The target is a DUF892 family protein from Halomonas.

Target sequence: MTKTEMPMPACPPEMHARPSPADQPLSLTYDHESREMERYRGLALSFLPTRPHVSRLMATLGIECEQRLGALETLAEQLQRRHCLPVTLARRRVLAEQYRLHLFISDDAMASQTLSYALAFAQHSLQFSELMARHCQLTRLDALLARFVDGKRHECRLLEEVRDQTQRAAVGT

Starting nanobody, numbered sequentially along the chain: QLQLVESGGGLVQAGGSMRLSCAASRNIRNFLMGWHRQAPGKQRELVAKITDDLPGYADSVKGRFTISRDNTKNTVYLQMNSLKVEDTAVYYCAALSLRNPEAYWGQGTQVTVSS

The predicted pose of the binder on its target:
Amino acid sequence: MTKTEMPMPACPPEMHARPSPADQPLSLTYDHESREMERYRGLALSFLPTRPHVSRLMATLGIECEQRLGALETLAEQLQRRHCLPVTLARRRVLAEQYRLHLFISDDAMASQTLSYALAFAQHSLQFSELMARHCQLTRLDALLARFVDGKRHECRLLEEVRDQTQRAAVGT
Amino acid sequence: QLQLVESGGGLVQAGGSMRLSCAASRNIRNFLMGWHRQAPGKQRELVAKITDDLPGYADSVKGRFTISRDNTKNTVYLQMNSLKVEDTAVYYCAALSLRNPEAYWGQGTQVTVSS
């Protein structure tokens, strides 16, 4: 029954528990959206000095990730599966350091290449959400993931348009 | 809606140190904060950023510069050590809202590193 309380932030009792196969899409999606949020935030600052319109888009995409994280947290609480969201502040710090994208965009060629990478990552993120939605057995999570898919399709179209505009500007110069 | 004022720039000898401050007119907790610089004849570039006290640095300054912030003072700092002549630039503080896609810039502070 009782456990000795530790003074350090204790892991939830289920920290040693592995998510069931049915809960894995919830856990994996939460981790994925956390990484995408940090990636977009970094891109927003990288583009800010010379391409503020691109920076604004990246910041908006980061906000969309934060909103998706919030929706996952709400659903997890309603389903009594909060423990399936194991990303801690310490892990978020490690993830943020791992996604150190270009902090320094010096010219149009680098900007175009960075946008092409950003689009490729967004397309992989869309494919990830499509996969989670197809194999999700948890009711209500499948509906939420379908909304994520729709939003990410739109986000990919926006990134493609901006990448194309940047490529046209570079060639026409 | 957010005002940023840089201070602490000036003249310093190569190998020296300098600390820049960026005072914000209000709470910066919901902002992604960054330091940028613009050397003569070059485009403005991101030097360091900080989100949720998680810093990041351009390769050219890693190990020499440290970004930090004090949310109780609404201030972001850039500690610059082992300064080189090529660090000579106008340094700008920037803030990007994490709640809407609005950006704010300070007026800049000149840093001149002499040999």

Every structure and effect on binding here is a model's prediction, presumably a reasonable guess but not a measurement.

## Mutant 1: Y57T

We begin in the binder's CDR2 with Y57T, replacing a tyrosine that makes no lasting contact with the target. The predicted effect is neutral. Threonine finds no partner either, which probably explains the indifference, and the starting sequence remains our working design.

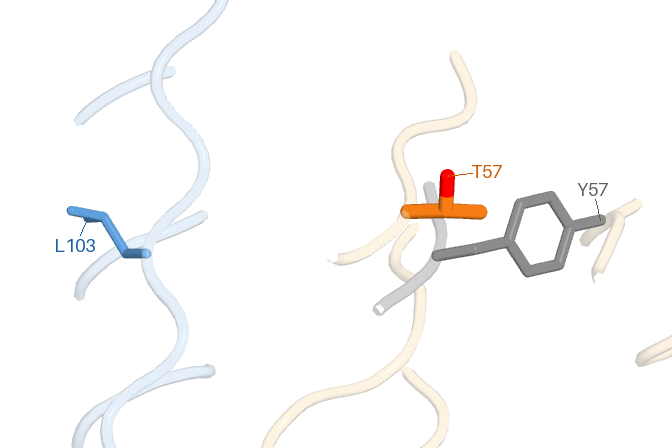
Y57T near target L103, with the old side chain in gray, the new one in orange and the target in blue. Dashes in these pictures mark polar contacts in a single prediction; a bond that most other predictions lack is treated as absent in the text.

## Mutant 2: K49W and A103V

K49W changes a CDR2 lysine lying against target L45, and A103V changes a CDR3 alanine against target L48. This mutant is far inferior by the score, and we discard it. The model can no longer place the binder reliably. Added bulk may crowd these leucines, though either mutation could be responsible.

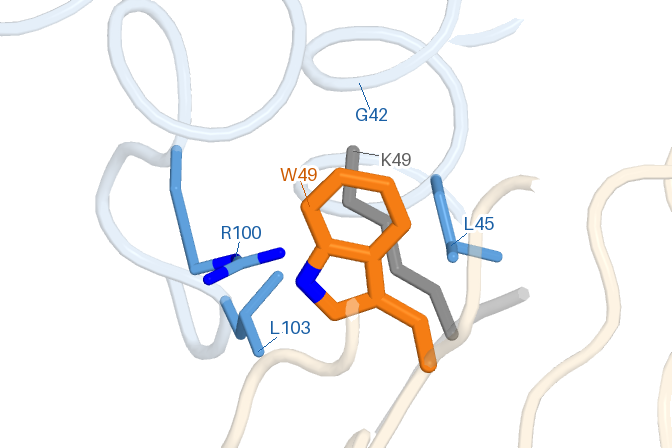
K49W among target G42, L45, R100 and L103.

## Mutant 3: A94Y and L96W

Next, A94Y and L96W put two aromatic rings into CDR3. Binder A94 only grazes target L48, while L96 rests on target A44 and A59. The predicted effect is strongly negative, so neither is kept. No dependable binding geometry emerges, perhaps because the target's helices sit too close to admit one or both rings.

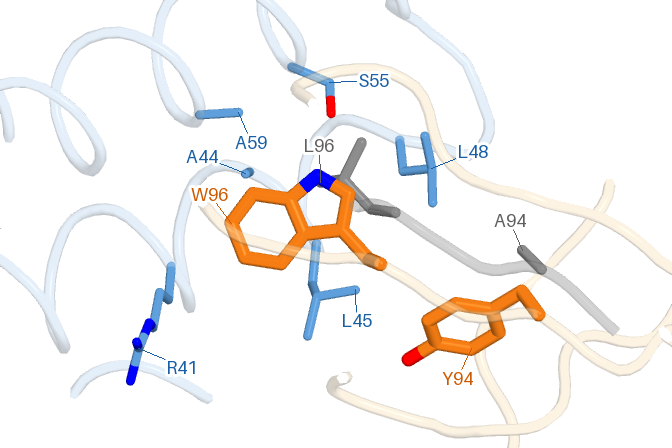
L96W and A94Y with target R41, A44, L45, L48, S55 and A59.

## Mutant 4: L98Y and R99Y

Further along CDR3, L98Y replaces a leucine touching target R41, and R99Y replaces an arginine salt-bridged to target E66. By the score little changes, and the working design stands. Y98 still meets R41, Y99 just brushes target I63, and binder A58 gains contact with target F104. The salt bridge may be dispensable, or its loss may be offset.

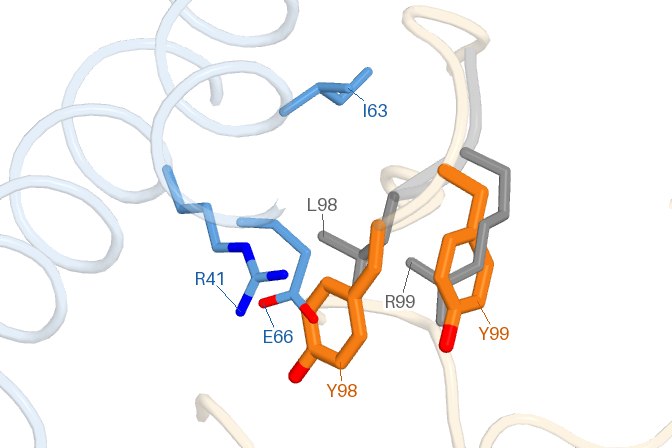
L98Y and R99Y beside target R41, I63 and E66.

## Mutant 5: L54Q and P101E

Now take L54Q in CDR2 with P101E in CDR3. The leucine lies along target R92 and R93, and the proline against target R56. The result is much inferior by the score, and we drop both. Glutamate beside arginine sounds attractive, yet the model finds no convincing complex. Losing nonpolar contact with the arginines' long carbon stems is one possible cause.

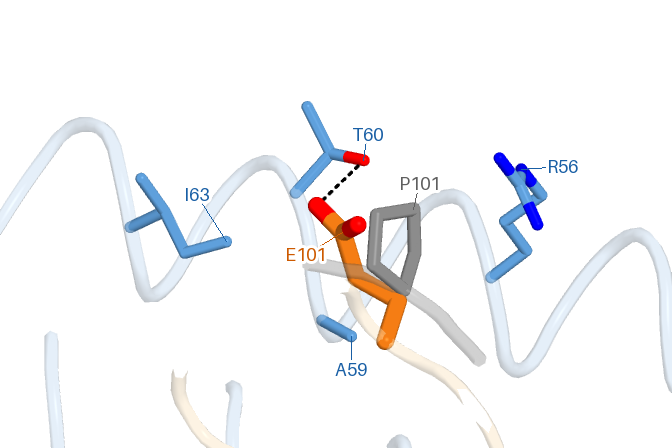
P101E with target R56, A59, T60 and I63.

## Mutant 6: A58Y

A58Y enlarges a CDR2 alanine that scarcely reaches target L103. The mutant comes out level with the working design, so alanine stays. The tyrosine settles against target F104 and binder L54 reaches target L89, but binder Q43 leaves target T50. These gains and losses may simply cancel.

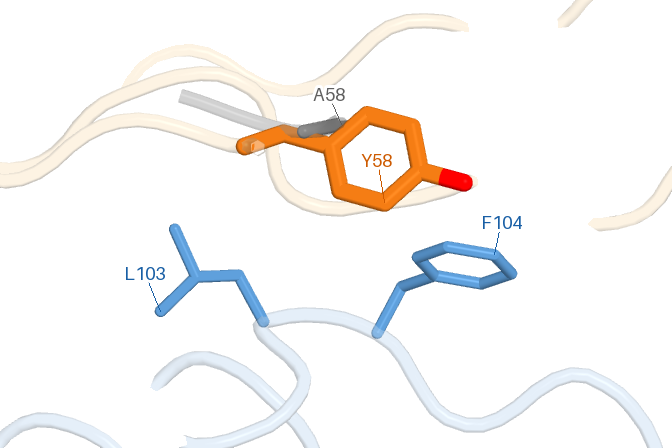
A58Y next to target L103 and F104.

## Mutant 7: R99G and P101E

Here R99G removes the CDR3 side chain paired with target E66, while P101E again replaces the proline on target R56. We get a large negative predicted effect and keep neither. There is no trustworthy arrangement to inspect, but adding glycine while removing proline could loosen the loop. P101E is now suspect twice over, although we have not seen it alone.

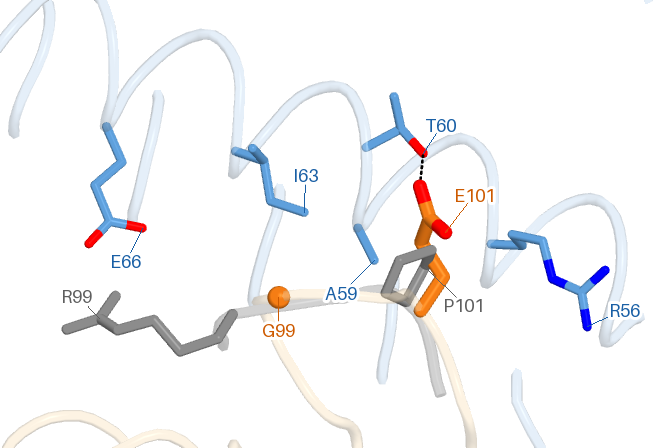
P101E and R99G with target R56, A59, T60, I63 and E66.

## Mutant 8: M33L and A58I

M33L in CDR1 and A58I in CDR2 alter residues that only skim target L45 and L103, respectively. The predicted effect is negligible, and the working design is unchanged. L33 still skims L45, and I58 holds no steady contact. Elsewhere, binder D52 meets target R92 and binder L96 meets target L48, without evident benefit. Both mutated positions appear peripheral.

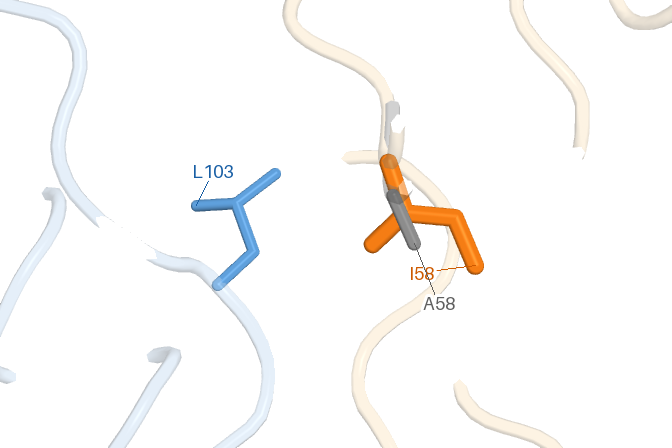
A58I near target L103.

## Mutant 9: L98K and N100T

Back in CDR3, L98K replaces the leucine on target R41, and N100T replaces an asparagine at the fringe of target I63. The predicted effect is positive, and both mutations enter the working design.

K98 still lies against R41, despite their like charges, and T100 remains marginal. Binder L96 gains contact with target L48, but that also happened in the previous mutant to no advantage. The contacts do not explain this gain, and we cannot assign it to either mutation.

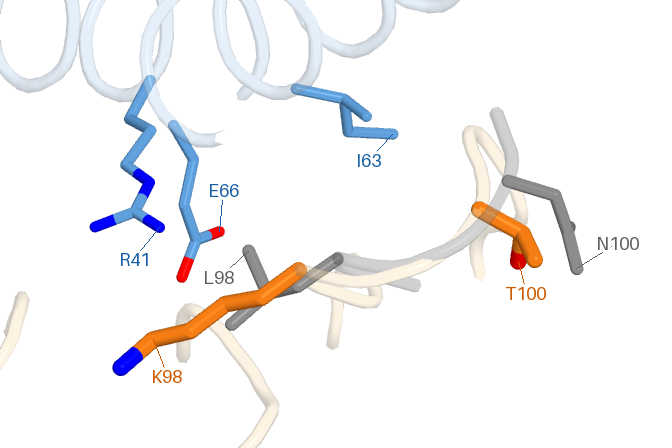
L98K and N100T facing target R41, I63 and E66.

## Mutant 10: P101A

In our new working design, binder P101 touches target R56 and hydrogen-bonds to it through the backbone. What does P101A do on its own? It is superior by the score, and we carry it forward. The alanine now sits against target A59. Plausibly, a small side chain without proline's backbone constraint lets CDR3 fit this helix more comfortably.

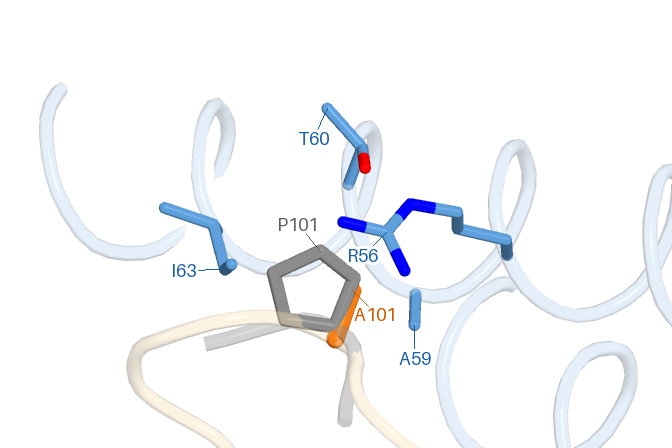
P101A beside target R56, A59, T60 and I63.

## Mutant 11: K98P and A101P

K98P and A101P put two prolines into CDR3, where lysine touches target R41 and alanine touches target A59. The predicted effect is sharply negative, and we keep the working design. P101 returns to target R56, P98 hardly reaches target R41, I63 and E66, and binder D52 loses a salt bridge to R41. Undoing the previous gain presumably costs something, and proline at 98 may distort the loop further.

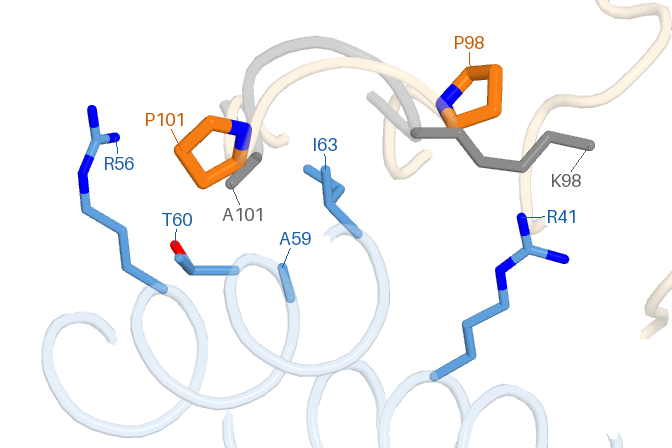
A101P and K98P with target R41, R56, A59, T60 and I63.

## Mutant 12: T51D and D52G

T51D with D52G shifts a negative charge one place along CDR2. Beforehand, T51 hydrogen-bonds to target E38, while D52 sits near that same acid and pairs with target R41. By the score this is a tie, so neither is adopted. D51 takes over the salt bridge to R41 and G52 has no stable contact, suggesting that one aspartate substitutes for the other.

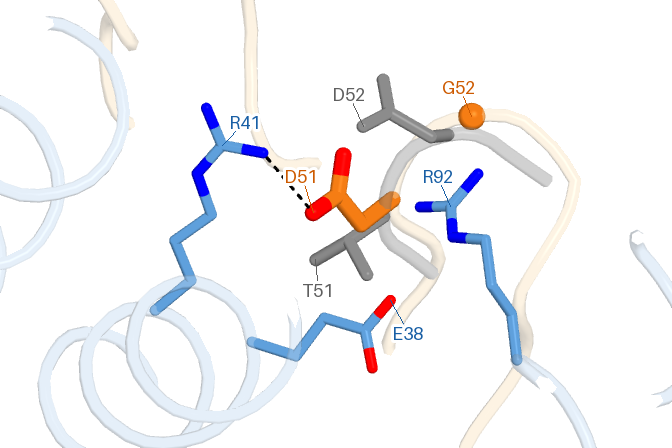
T51D and D52G near target E38, R41 and R92.

## Mutant 13: L32R and L54K

L32R changes the CDR1 leucine resting on target R41 and L45, and L54K changes the CDR2 leucine on target R92 and R93. This pair proves far inferior by the score and is set aside. The binder's placement becomes uncertain. A likely reason is that both mutations trade nonpolar packing for positive charge beside target arginines, though we cannot separate their effects.

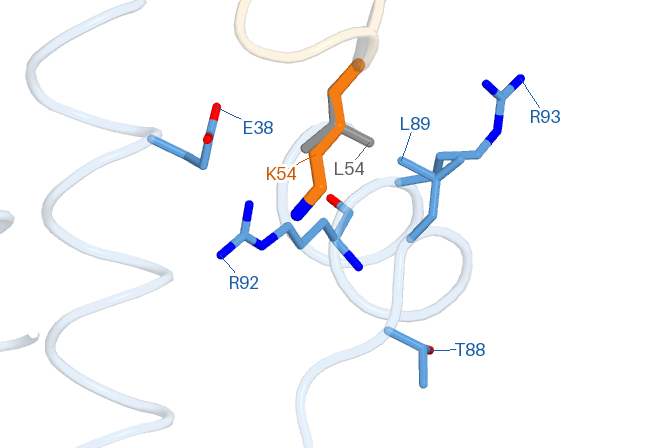
L54K, laid onto the earlier design's pose, with target E38, T88, L89, R92 and R93.

## Mutant 14: T51D and L96I

T51D returns, now with D52 intact and with L96I in CDR3. The threonine hydrogen-bonds to target E38, and the leucine contacts target A44 and L45. Together they have a positive predicted effect, and both join the working design.

D51 bridges to target R41 and R92, although it lies near the like-charged E38. Binder D52 gives up its contacts with E38 and R41, and binder R99 regains its bridge to target E66. I96 touches target L48 as well as A44 and L45. Better charge pairing, better hydrophobic fit or both could account for the gain.

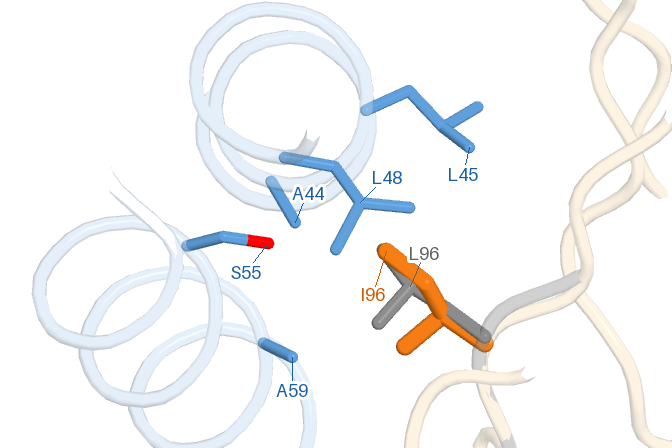
L96I against target A44, L45, L48, S55 and A59.

## Mutant 15: A103W

A103W puts a large ring in place of the CDR3 alanine on target L48. The mutant is neither superior nor inferior by the score, so we retain alanine. Tryptophan keeps L48 and adds target P52 and R56, but the salt bridges from binder R99 to target E66 and from binder E102 to R56 disappear. This looks like an even trade, and it argues against size at 103 alone explaining the K49W and A103V result.

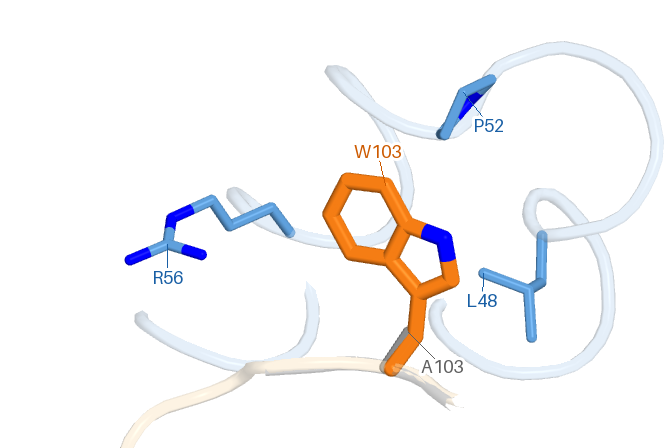
A103W with target L48, P52 and R56.

## Mutant 16: D52Y and K98W

D52Y replaces the CDR2 aspartate now paired with target R92, and K98W replaces the CDR3 lysine on target R41. The predicted effect is heavily negative, and both are rejected. W98 still contacts R41, but Y52 only grazes target R41 and E66, and binder R99 loses its bridge to E66. Lost charge pairing may be the cost, possibly compounded by the two bulky rings.

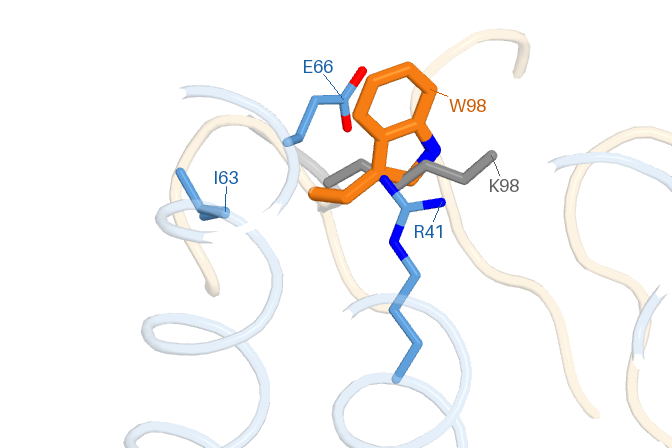
K98W near target R41, I63 and E66.

## Mutant 17: K98I

K98I removes the binder's positive charge lying against target R41. The predicted effect is essentially nil, and lysine stays. Isoleucine makes the same contact, which suggests that the charge here matters little.

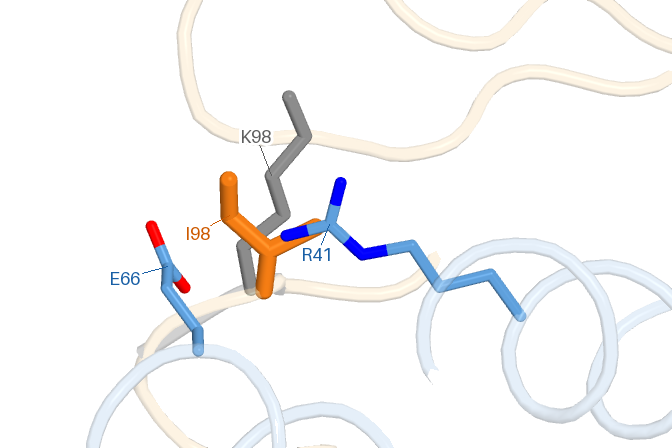
K98I beside target R41 and E66.

## What this target wants

The best design carries T51D, L96I, L98K, N100T and P101A. It is far superior to the start by the score, and its interface is predicted with confidence.

Final sequence: QLQLVESGGGLVQAGGSMRLSCAASRNIRNFLMGWHRQAPGKQRELVAKIDDDLPGYADSVKGRFTISRDNTKNTVYLQMNSLKVEDTAVYYCAAISKRTAEAYWGQGTQVTVSS

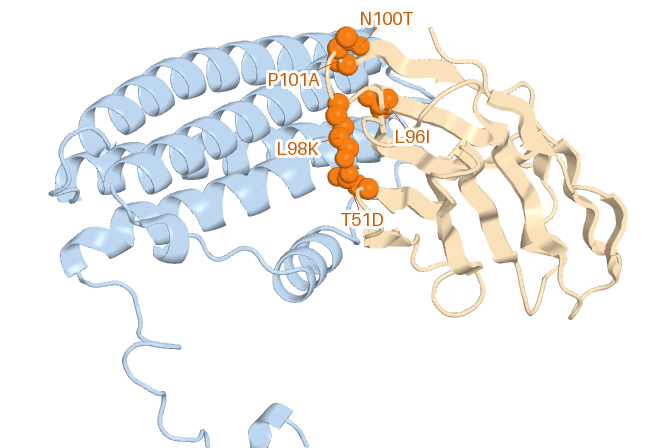
The final complex, with the target in pale blue, the binder in pale orange and side chains that differ from the start as orange spheres.

The predictions favor a nonpolar core over target A44, L45, L48 and P49. Binder L32, I96 and A103 cover it together with framework residues H36, L46 and W105. Medium aliphatic side chains suit 32 and 96, as leucine does at 54, where it lies along target L89, R92 and R93. At 101, the model prefers a small alanine facing target A59 to proline, the only gain traced to a single mutation.

Around that core, the favored design offers acids to the target's arginines: D51 to R41 and R92, D52 to R92, and E102 to R56. Binder R99 pairs with target E66, though that bridge appears replaceable. Binder positions 33, 57 and 58 tolerate the changes tried without benefit, and 98 accepts lysine or isoleucine about equally.

The warnings all come from paired mutations, so individual blame is uncertain. The predictions disfavor combinations that put large rings at binder positions 49, 52, 94 or 96, make L32 or L54 polar or positive, or bring proline to 98, glycine to 99 or glutamate to 101.